The target is a Chloropicon protein containing a nascent polypeptide-associated complex subunit alpha-like UBA domain: MGSHEGEVRDDSNKESQQAAQALERVTDHVEERQLDENKVHKAMVALAEADKANREAQRKREKELAAVKISAEDVEVIANEFAIDKKAAELRLREMKGDLEAALKSYFD

The starting binder is an antibody Fv: VH: EVQLVESGGGLIQPGGSLRLSCAASGLTLSKYIMHWVRQAPGKGLEWVSVLVSSSYIRYADSVKGRFTISRNNSKNTLYLQMNSLRAEDTAIYYCARHETPHKVSWGQGTLVTVSS VL: DIQMTQSPSSVSASVGDRVTITCRASQGISKYLAWYQQKPGKAPQLLIYAASSLQSGVPPRFSGSGSGTDFTLTITSLQPEDFASYYCQQTKALLRLTFGGGTKVEIK

Backbone model:
């Protein structure tokens, strides 16, 4: 049992290492397969959650923008001064909270 | 071709009133930002007022409460009603607009002289 | 308000001289600056827009440079018809027309 029992213990260690190695191989195979399937599933769920969150954020933004009080005359002037579509001018004015000066400045560098 | 023609200038006593007109052709005034600018004899250019819409009108501090900018859409004419006139209001008055965001175009101007 | 500071207020020069006029904006205006020439009894006439673009019909001896806050008008060979007043104007703020104080170019 001497220090060569350390090598016999090393042989006992070898048996323990072989058992650990075998368990590790089985565990690695199952974990690798589960990790791949879990990664795909998590990616799909994350994509769906991101899409849902984007749609909810867009609806909230559209609601907030629609509530902004704006002047139709101001929209007309922005559209004509910059030669742009009225819908684009209206959106910009709403984004600037109805502030005409801020809206006009936003078209410049 | 767009043209801006100012009129209504003249000689008036201090405390008097005068209305300037700017007749436009080649554009619909109600669709554009319109300005009044003045130049005292031998002096620089001074912005007076802007009209964008019924909801956006602004004045220089020097004229606020005394001058009123307005327009008549059917006549396509911009106005400057000047009340409580002072000697320092003596100037050539121009109407002006942005031809493009980079360019301003002017009328020929109309002279207002405020003197005893 | 964007304030425009123009210098010098006057220049005495001879025909053939190079004249340089400067204009400073109180805040960044990118390239949105115009230069005007005004002769006595006349409305201002556009020389340069967008800091450096010559208006149609303007002689090539006129040039503009600068961006941001500091701008220059240069006349490379002064001609008799160039004795006039010159003004800069920021064109970034559409709701306010603000001008430099002007530069009178006179015969020496």
């Amino acid at each position: 049992m001497g220090s060569h029992e350390g090598e016999v213990r090393d042989d006992s260690n070898k048996e323990s290492q072989q058992a650990a190695q075998a368990l590790e191989r089985v565990t690695d195979h199952v974990e690798e397969r589960q990790l791949d399937e879990n990664k795909v599933h998590k990616a799909m769920v994350a994509l769906a959650e991101a899409d849902k969150a984007n749609r909810e954020a867009q609806r909230k933004r559209e609601k907030e923008l629609a509530a902004v009080k704006i002047s139709a005359e101001d929209v007309e002037v922005i559209a004509n001064e910059f030669a742009i579509d009225k819908k684009a001018a209206e959106l910009r004015l709403r984004e600037m909270k109805g502030d005409l000066e801020a809206a006009l400045k936003s078209y410049f560098d | 071709e767009v043209q801006l023609v100012e009129s209504g200038g003249g000689l008036i006593q201090p405390g008097g009133s005068l209305r300037l007109s700017c007749a436009a052709s080649g554009l619909t005034l109600s669709k554009y930002i319109m300005h009044w600018v003045r130049q005292a004899p031998g002096k620089g250019l001074e912005w007076v007022s802007v009209l964008v819409s019924s909801s956006y009108i602004r004045y220089a501090d020097s004229v606020k409460g005394r001058f009123t900018i307005s327009r008549n859409n059917s006549k396509n004419t911009l106005y400057l009603q000047m009340n409580s006139l002072r000697a320092e209001d003596t100037a050539i008055y121009y109407c002006a607009r942005h031809e493009t965001p980079h360019k301003v175009s002017w009328g020929q101007g109309t002279l207002v002289t405020v003197s005893s | 308000d964007i304030q425009m500071t123009q210098s010098p207020s006057s220049v005495s020069a001879s025909v053939g001289d190079r004249v340089t006029i400067t204009c400073r904006a109180s805040q960044g205006i990118s390239k949105y600056l115009a230069w005007y020439q005004q002769k006595p009894g006349k409305a201002p006439q556009l020389l340069i827009y967008a800091a450096s673009s010559l208006q149609s019909g303007v002689p090539p001896r006129f040039s503009g440079s600068g961006s941001g806050t500091d701008f220059t008008l240069t006349i490379t060979s002064l001609q008799p018809e160039d004795f006039a007043s010159y003004y800069c104007q920021q064109t970034k703020a559409l709701l306010r027309l603000t001008f430099g104080g002007g530069t009178k170019v006179e015969i020496k």

The site is largely helical, with an acidic stretch (Glu73, Asp74, Glu76, Glu81, Glu101) alongside hydrophobic residues (Val77, Phe82, Leu100, Leu104, Phe108). Binder residues are marked HC or LC for heavy or light chain and numbered sequentially along each; unmarked residues are the target's. All structures and binding changes here are computational predictions, not observations. Each variant is built on and compared with the template, the best design so far.

## Three positions in CDR-H2

What do HC serine 53 to threonine, serine 55 to glycine and tyrosine 56 to leucine do to binding? They are predicted to impair it severely. The original residues hydrogen-bond to Asp74, hydrogen-bond to Ser71 and rest on Leu100, respectively. The variant has no reliable pose, and no single substitution can be blamed.

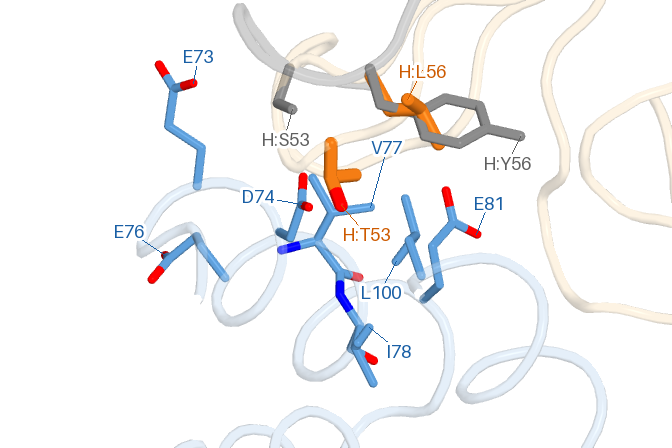
HC serine 53 to threonine and tyrosine 56 to leucine, overlaid on the template's pose near Asp74 and Leu100, with old side chains gray, new ones orange and target residues blue. These views use one predicted model apiece and draw its polar contacts as dashes; the text counts only contacts that most of the models share.

## Glycine at HC 98

Is HC histidine 98 to glycine a gain or a loss? A predicted loss. The histidine only grazes Glu81, yet with glycine the pose becomes uncertain, perhaps because nothing polar remains at this position to face the carboxylate.

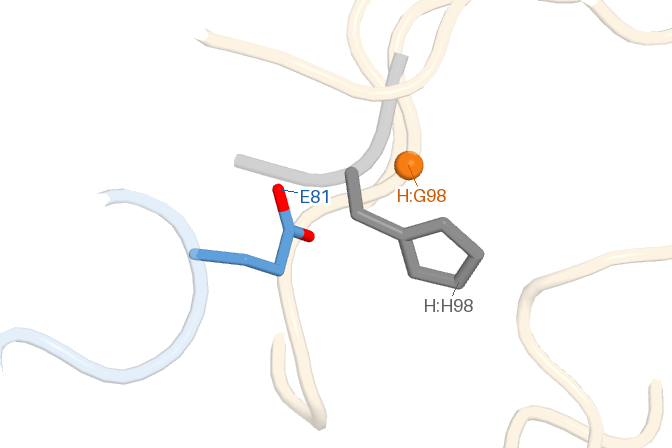
HC histidine 98 to glycine, with Glu81.

## Histidine at HC 56

If we introduce HC tyrosine 56 to histidine, should binding improve? No, expect a decline. Both rings lie against Leu100, but the more polar histidine may suit it less. Although HC Arg58 gains a salt bridge to Glu101, HC Tyr32 leaves Asn80 and HC Ile33 loses its backbone hydrogen bond to Glu81.

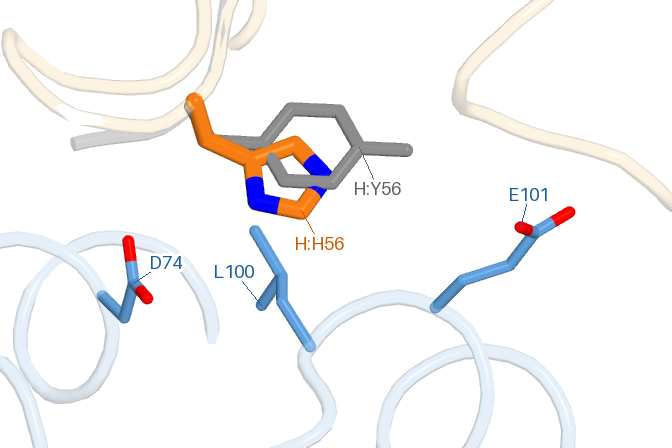
HC tyrosine 56 to histidine, with Asp74, Leu100 and Glu101.

## Serine at HC 98

Is HC histidine 98 to serine likely to gain or lose affinity? It is predicted to gain, and becomes the template. A glancing touch on Glu81 turns into a hydrogen bond, which glycine's missing side chain could not supply. This apparently outweighs HC Ile33 losing Glu81 and HC Tyr32 losing Asn80. LC Leu94 also reaches Glu81 now.

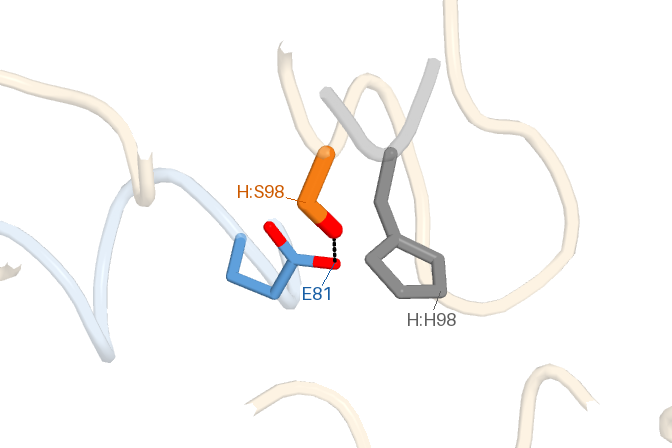
HC histidine 98 to serine, with Glu81.

## Isoleucine at HC 29

What does HC leucine 29 to isoleucine do? It leaves predicted binding about the same, and the template stays. Neither isomer keeps a steady hold on the target, and a new salt bridge from HC Arg71 to Glu73 brings no clear benefit.

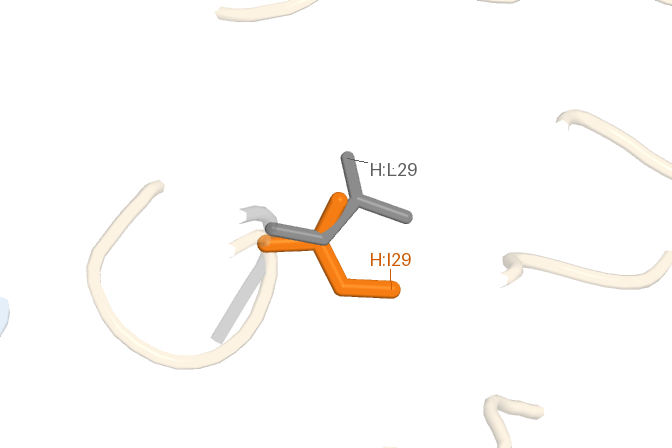
HC leucine 29 to isoleucine, with no target residue close enough to draw.

## Both CDR3 loops

Are HC proline 101 to isoleucine and LC threonine 91 to valine a gain or a loss? A loss, in the model. Isoleucine keeps proline's contacts with Phe82 and Phe108 and adds Glu81, while LC 91 still only brushes Phe108. The cost may lie nearby, where LC Leu94 loses Phe82 and HC Lys31 loses Asn80.

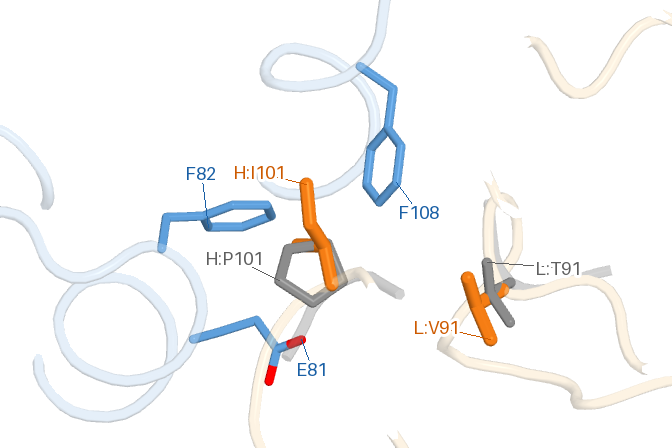
HC proline 101 to isoleucine and LC threonine 91 to valine, with Glu81, Phe82 and Phe108.

## HC 53 and LC 30

With HC serine 53 to phenylalanine and LC serine 30 to valine, should binding improve? No, expect a steep decline. No dependable pose emerges. Phenylalanine cannot reproduce the hydrogen bond to Asp74, whereas LC Ser30 only skims Asp109, but their effects cannot be separated.

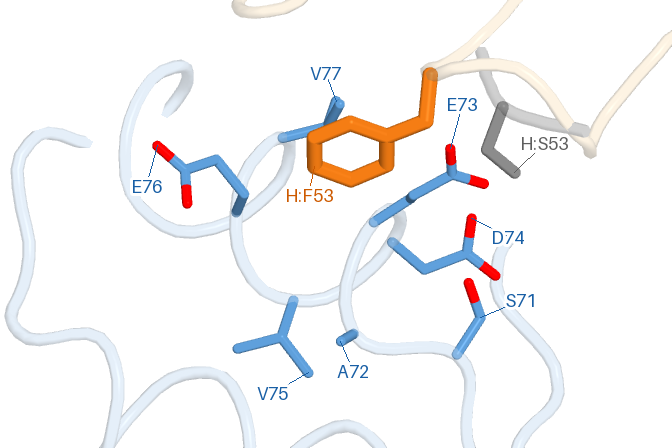
HC serine 53 to phenylalanine, overlaid on the template's pose near Glu73, Asp74 and Val77.

## Across three loops

Will HC isoleucine 33 to leucine, HC serine 55 to aspartate and LC leucine 94 to lysine raise or lower affinity? They are predicted to lower it sharply, leaving the pose unresolved. HC Ile33 rests on Val77, HC Ser55 bonds to Ser71 and Asp74, and LC Leu94 contacts Glu81, Phe82 and Phe108. Aspartate beside an acid and lysine against aromatic rings are both plausible culprits.

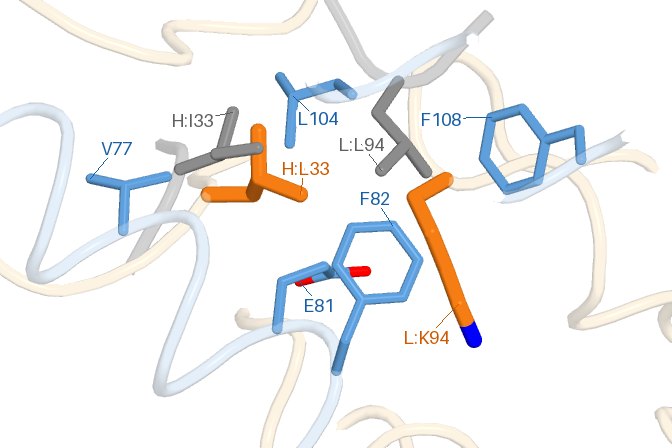
LC leucine 94 to lysine and HC isoleucine 33 to leucine, with Val77, Phe82 and Phe108.

## Aspartate at HC 53

What does HC serine 53 to aspartate do? It greatly impairs predicted binding, and no credible pose remains. Serine sits against Glu73 and hydrogen-bonds to Asp74, so a carboxylate here is probably repelled by both.

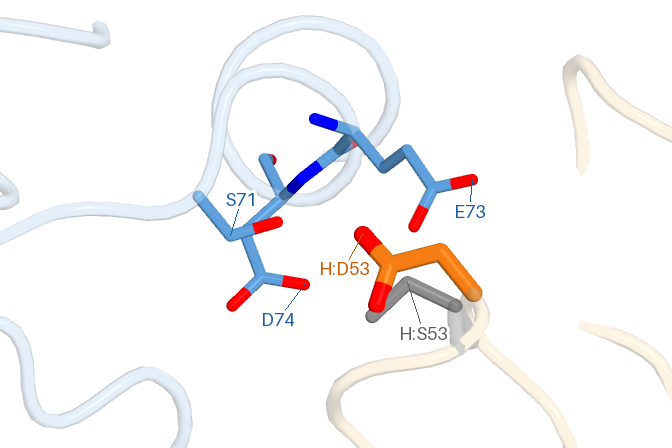
HC serine 53 to aspartate, overlaid on the template's pose near Ser71, Glu73 and Asp74.

## HC 100 and 102

Are HC threonine 100 to asparagine and histidine 102 to serine a gain or a loss? A predicted gain, and both enter the template. The contacts do not explain it: HC 100 grazes Glu81 before and after, and HC 102 has no stable partner in either form.

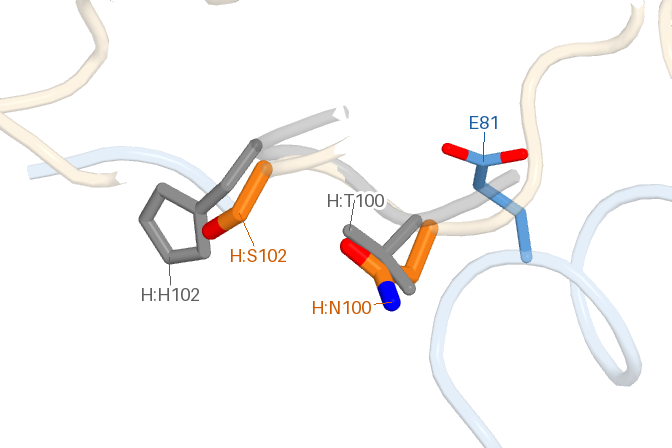
HC threonine 100 to asparagine and histidine 102 to serine, with Glu81.

## Leucine at HC 104

Should HC valine 104 to leucine improve the binder? No, expect no meaningful change, so the template stands. Neither residue steadily touches the target. Elsewhere, HC Tyr56 gains a hydrogen bond to Glu101 while LC Leu94 loses Phe82.

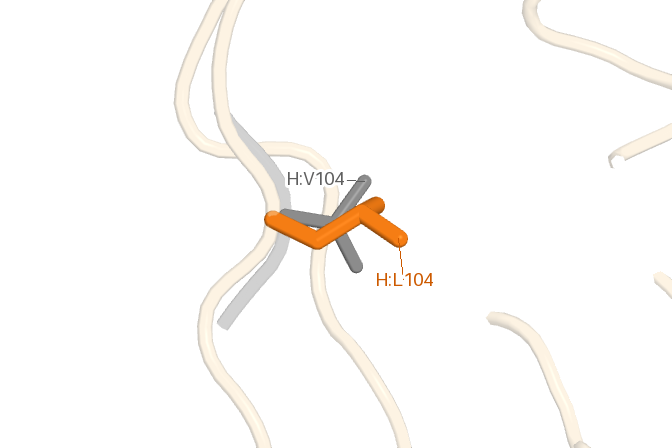
HC valine 104 to leucine, with no target residue close enough to draw.

## HC 33, 53 and 54

Are HC isoleucine 33 to valine, serine 53 to proline and serine 54 to glycine likely to gain or lose affinity? A heavy loss is predicted, with no trustworthy pose. Together they shorten the side chain on Val77 and remove the hydroxyls that bond to Asp74 and Glu73.

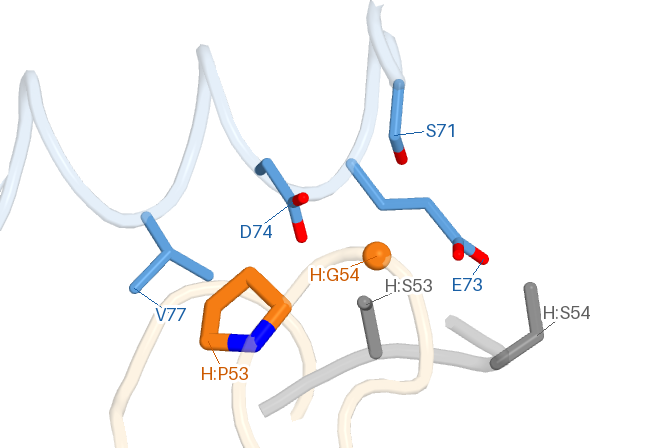
HC serine 53 to proline and serine 54 to glycine, overlaid on the template's pose near Glu73 and Asp74.

## Proline at HC 53

What does HC serine 53 to proline do alone? It badly impairs modelled binding, again without a settled pose, so it could account for the previous result. Besides removing the bond to Asp74, proline constrains the backbone and may distort the loop facing Glu73.

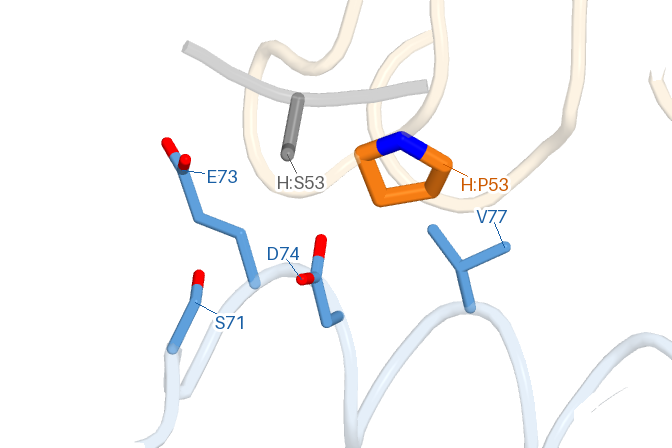
HC serine 53 to proline, overlaid on the template's pose near Glu73 and Asp74.

## A pair of isoleucines

Are HC proline 101 to isoleucine and LC threonine 91 to isoleucine a gain or a loss? A large predicted loss. HC 101 keeps its packing and adds a backbone hydrogen bond to Glu81, and LC 91 remains at the fringe of Phe108. As in the earlier pairing, LC Leu94 loses Phe82, which may reflect crowding.

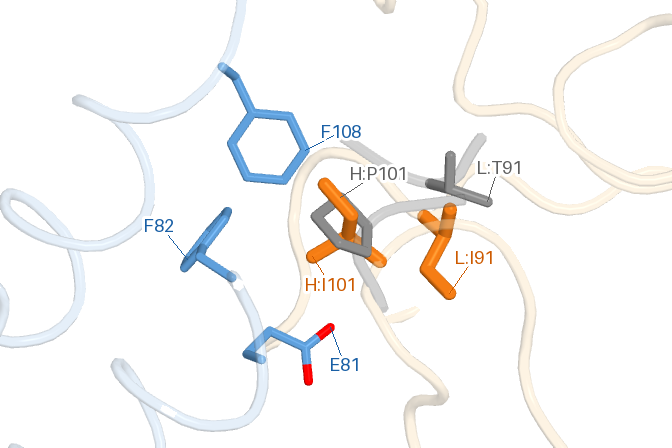
HC proline 101 to isoleucine and LC threonine 91 to isoleucine, with Glu81, Phe82 and Phe108.

## Aspartate at LC 32

If we introduce LC tyrosine 32 to aspartate, should binding improve? No, expect a severe decline. Tyrosine lies against Phe108, and the variant cannot be placed with confidence. A short, charged side chain is probably a poor partner for that ring, especially near Asp109.

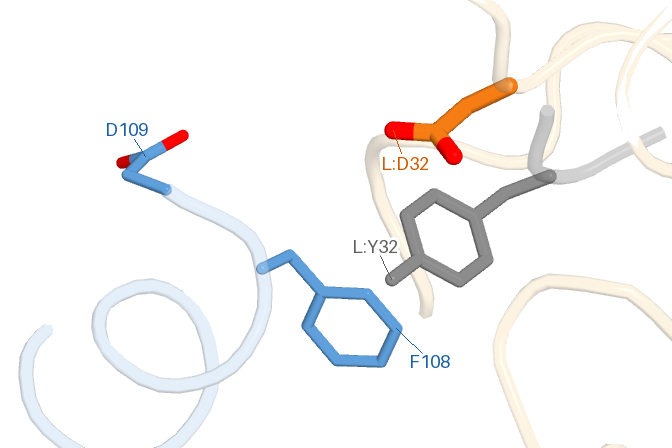
LC tyrosine 32 to aspartate, with Phe108 and Asp109.

## HC 56, 101 and 104

Will HC tyrosine 56 to leucine, proline 101 to valine and valine 104 to leucine raise or lower affinity? They are predicted to raise it, and all three join the template. HC Leu56 keeps Leu100 and adds Glu101. HC Val101 still covers Phe82 and Phe108, and it forms a backbone-to-backbone hydrogen bond with Glu81, plausibly using the amide hydrogen that proline lacks.

HC Arg58 gains a salt bridge to Glu101, though HC Val52 leaves Val77 and HC Ser55 leaves Asp74. HC Leu104 makes no steady contact and was neutral alone, so the other two substitutions are likelier contributors.

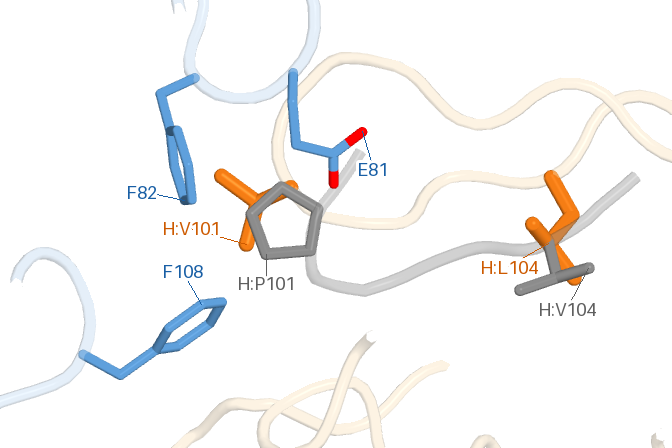
HC proline 101 to valine and valine 104 to leucine, with Glu81, Phe82 and Phe108.

## HC 32 and 52

What do HC tyrosine 32 to alanine and valine 52 to arginine do? They strongly impair predicted binding, and the pose becomes unreliable. Alanine removes the ring resting on Asn80, and arginine puts a long, charged side chain where valine meets Leu100. Either could be responsible.

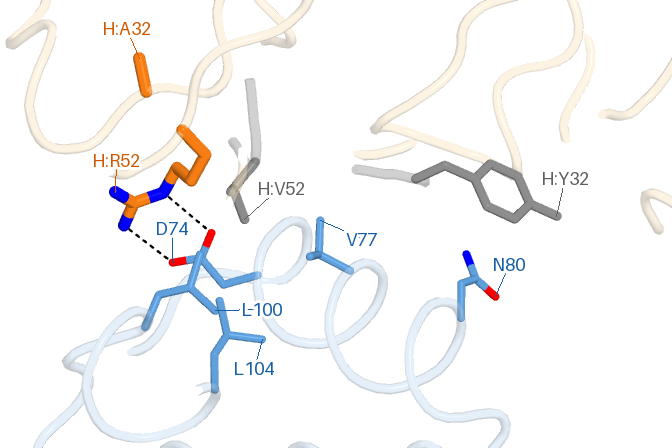
HC tyrosine 32 to alanine and valine 52 to arginine, with Asn80 and Leu100.

## Histidine at HC 53

Is HC serine 53 to histidine a gain or a loss? The model suggests a wash, and serine stays. Histidine gives up Glu73 and Asp74 but settles against Leu100, while HC Ile33 gains Leu104. The new packing may compensate, so the bond to Asp74 appears dispensable in this template.

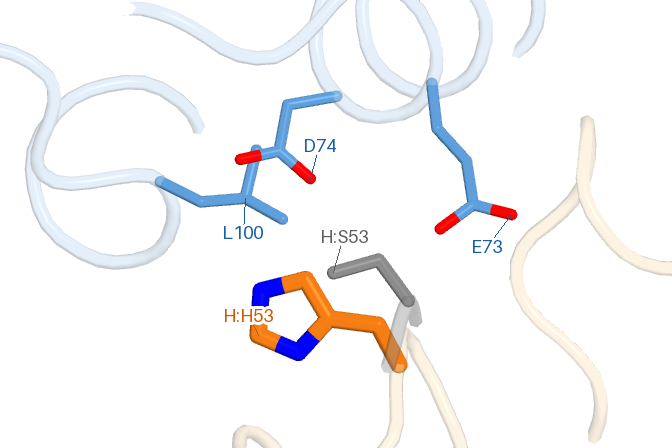
HC serine 53 to histidine, with Glu73, Asp74 and Leu100.

## What the predictions favor

The best design carries HC Leu56, Ser98, Asn100, Val101, Ser102 and Leu104, and is predicted to bind far better than the start: VH: EVQLVESGGGLIQPGGSLRLSCAASGLTLSKYIMHWVRQAPGKGLEWVSVLVSSSLIRYADSVKGRFTISRNNSKNTLYLQMNSLRAEDTAIYYCARSENVSKLSWGQGTLVTVSS VL: DIQMTQSPSSVSASVGDRVTITCRASQGISKYLAWYQQKPGKAPQLLIYAASSLQSGVPPRFSGSGSGTDFTLTITSLQPEDFASYYCQQTKALLRLTFGGGTKVEIK

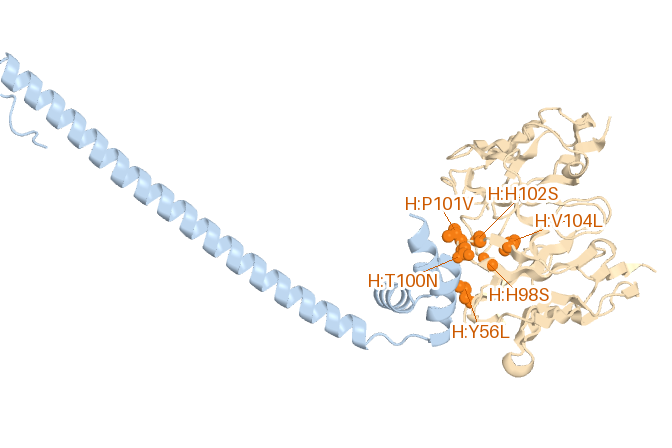
The final complex, with the target pale blue, the binder pale orange and the changed side chains as orange spheres.

Around Glu81, the predictions favor small polar side chains and an available CDR-H3 backbone. In the final model, HC Ser98 and Ser102 hydrogen-bond to Glu81, as do the backbones of HC Asn100 and Val101. Near the other acids, HC Ser53 and Ser54 bond to Asp74 and Glu73, while HC Arg58 and Arg71 pair with Glu101 and Glu73.

The hydrophobic surface is matched by nonpolar or aromatic partners: HC Val101 and LC Leu94 on Phe82 and Phe108, LC Tyr32 on Phe108, HC Val52 and Leu56 on Leu100, and HC Ile33 on Val77.

The predictions argue against aspartate or proline at HC 53, aspartate at LC 32, glycine at HC 98 and histidine at HC 56. Less certainly, since these changes came only in combinations, they discourage charges at HC 52 or LC 94, and isoleucine at HC 101 paired with a hydrophobic residue at LC 91.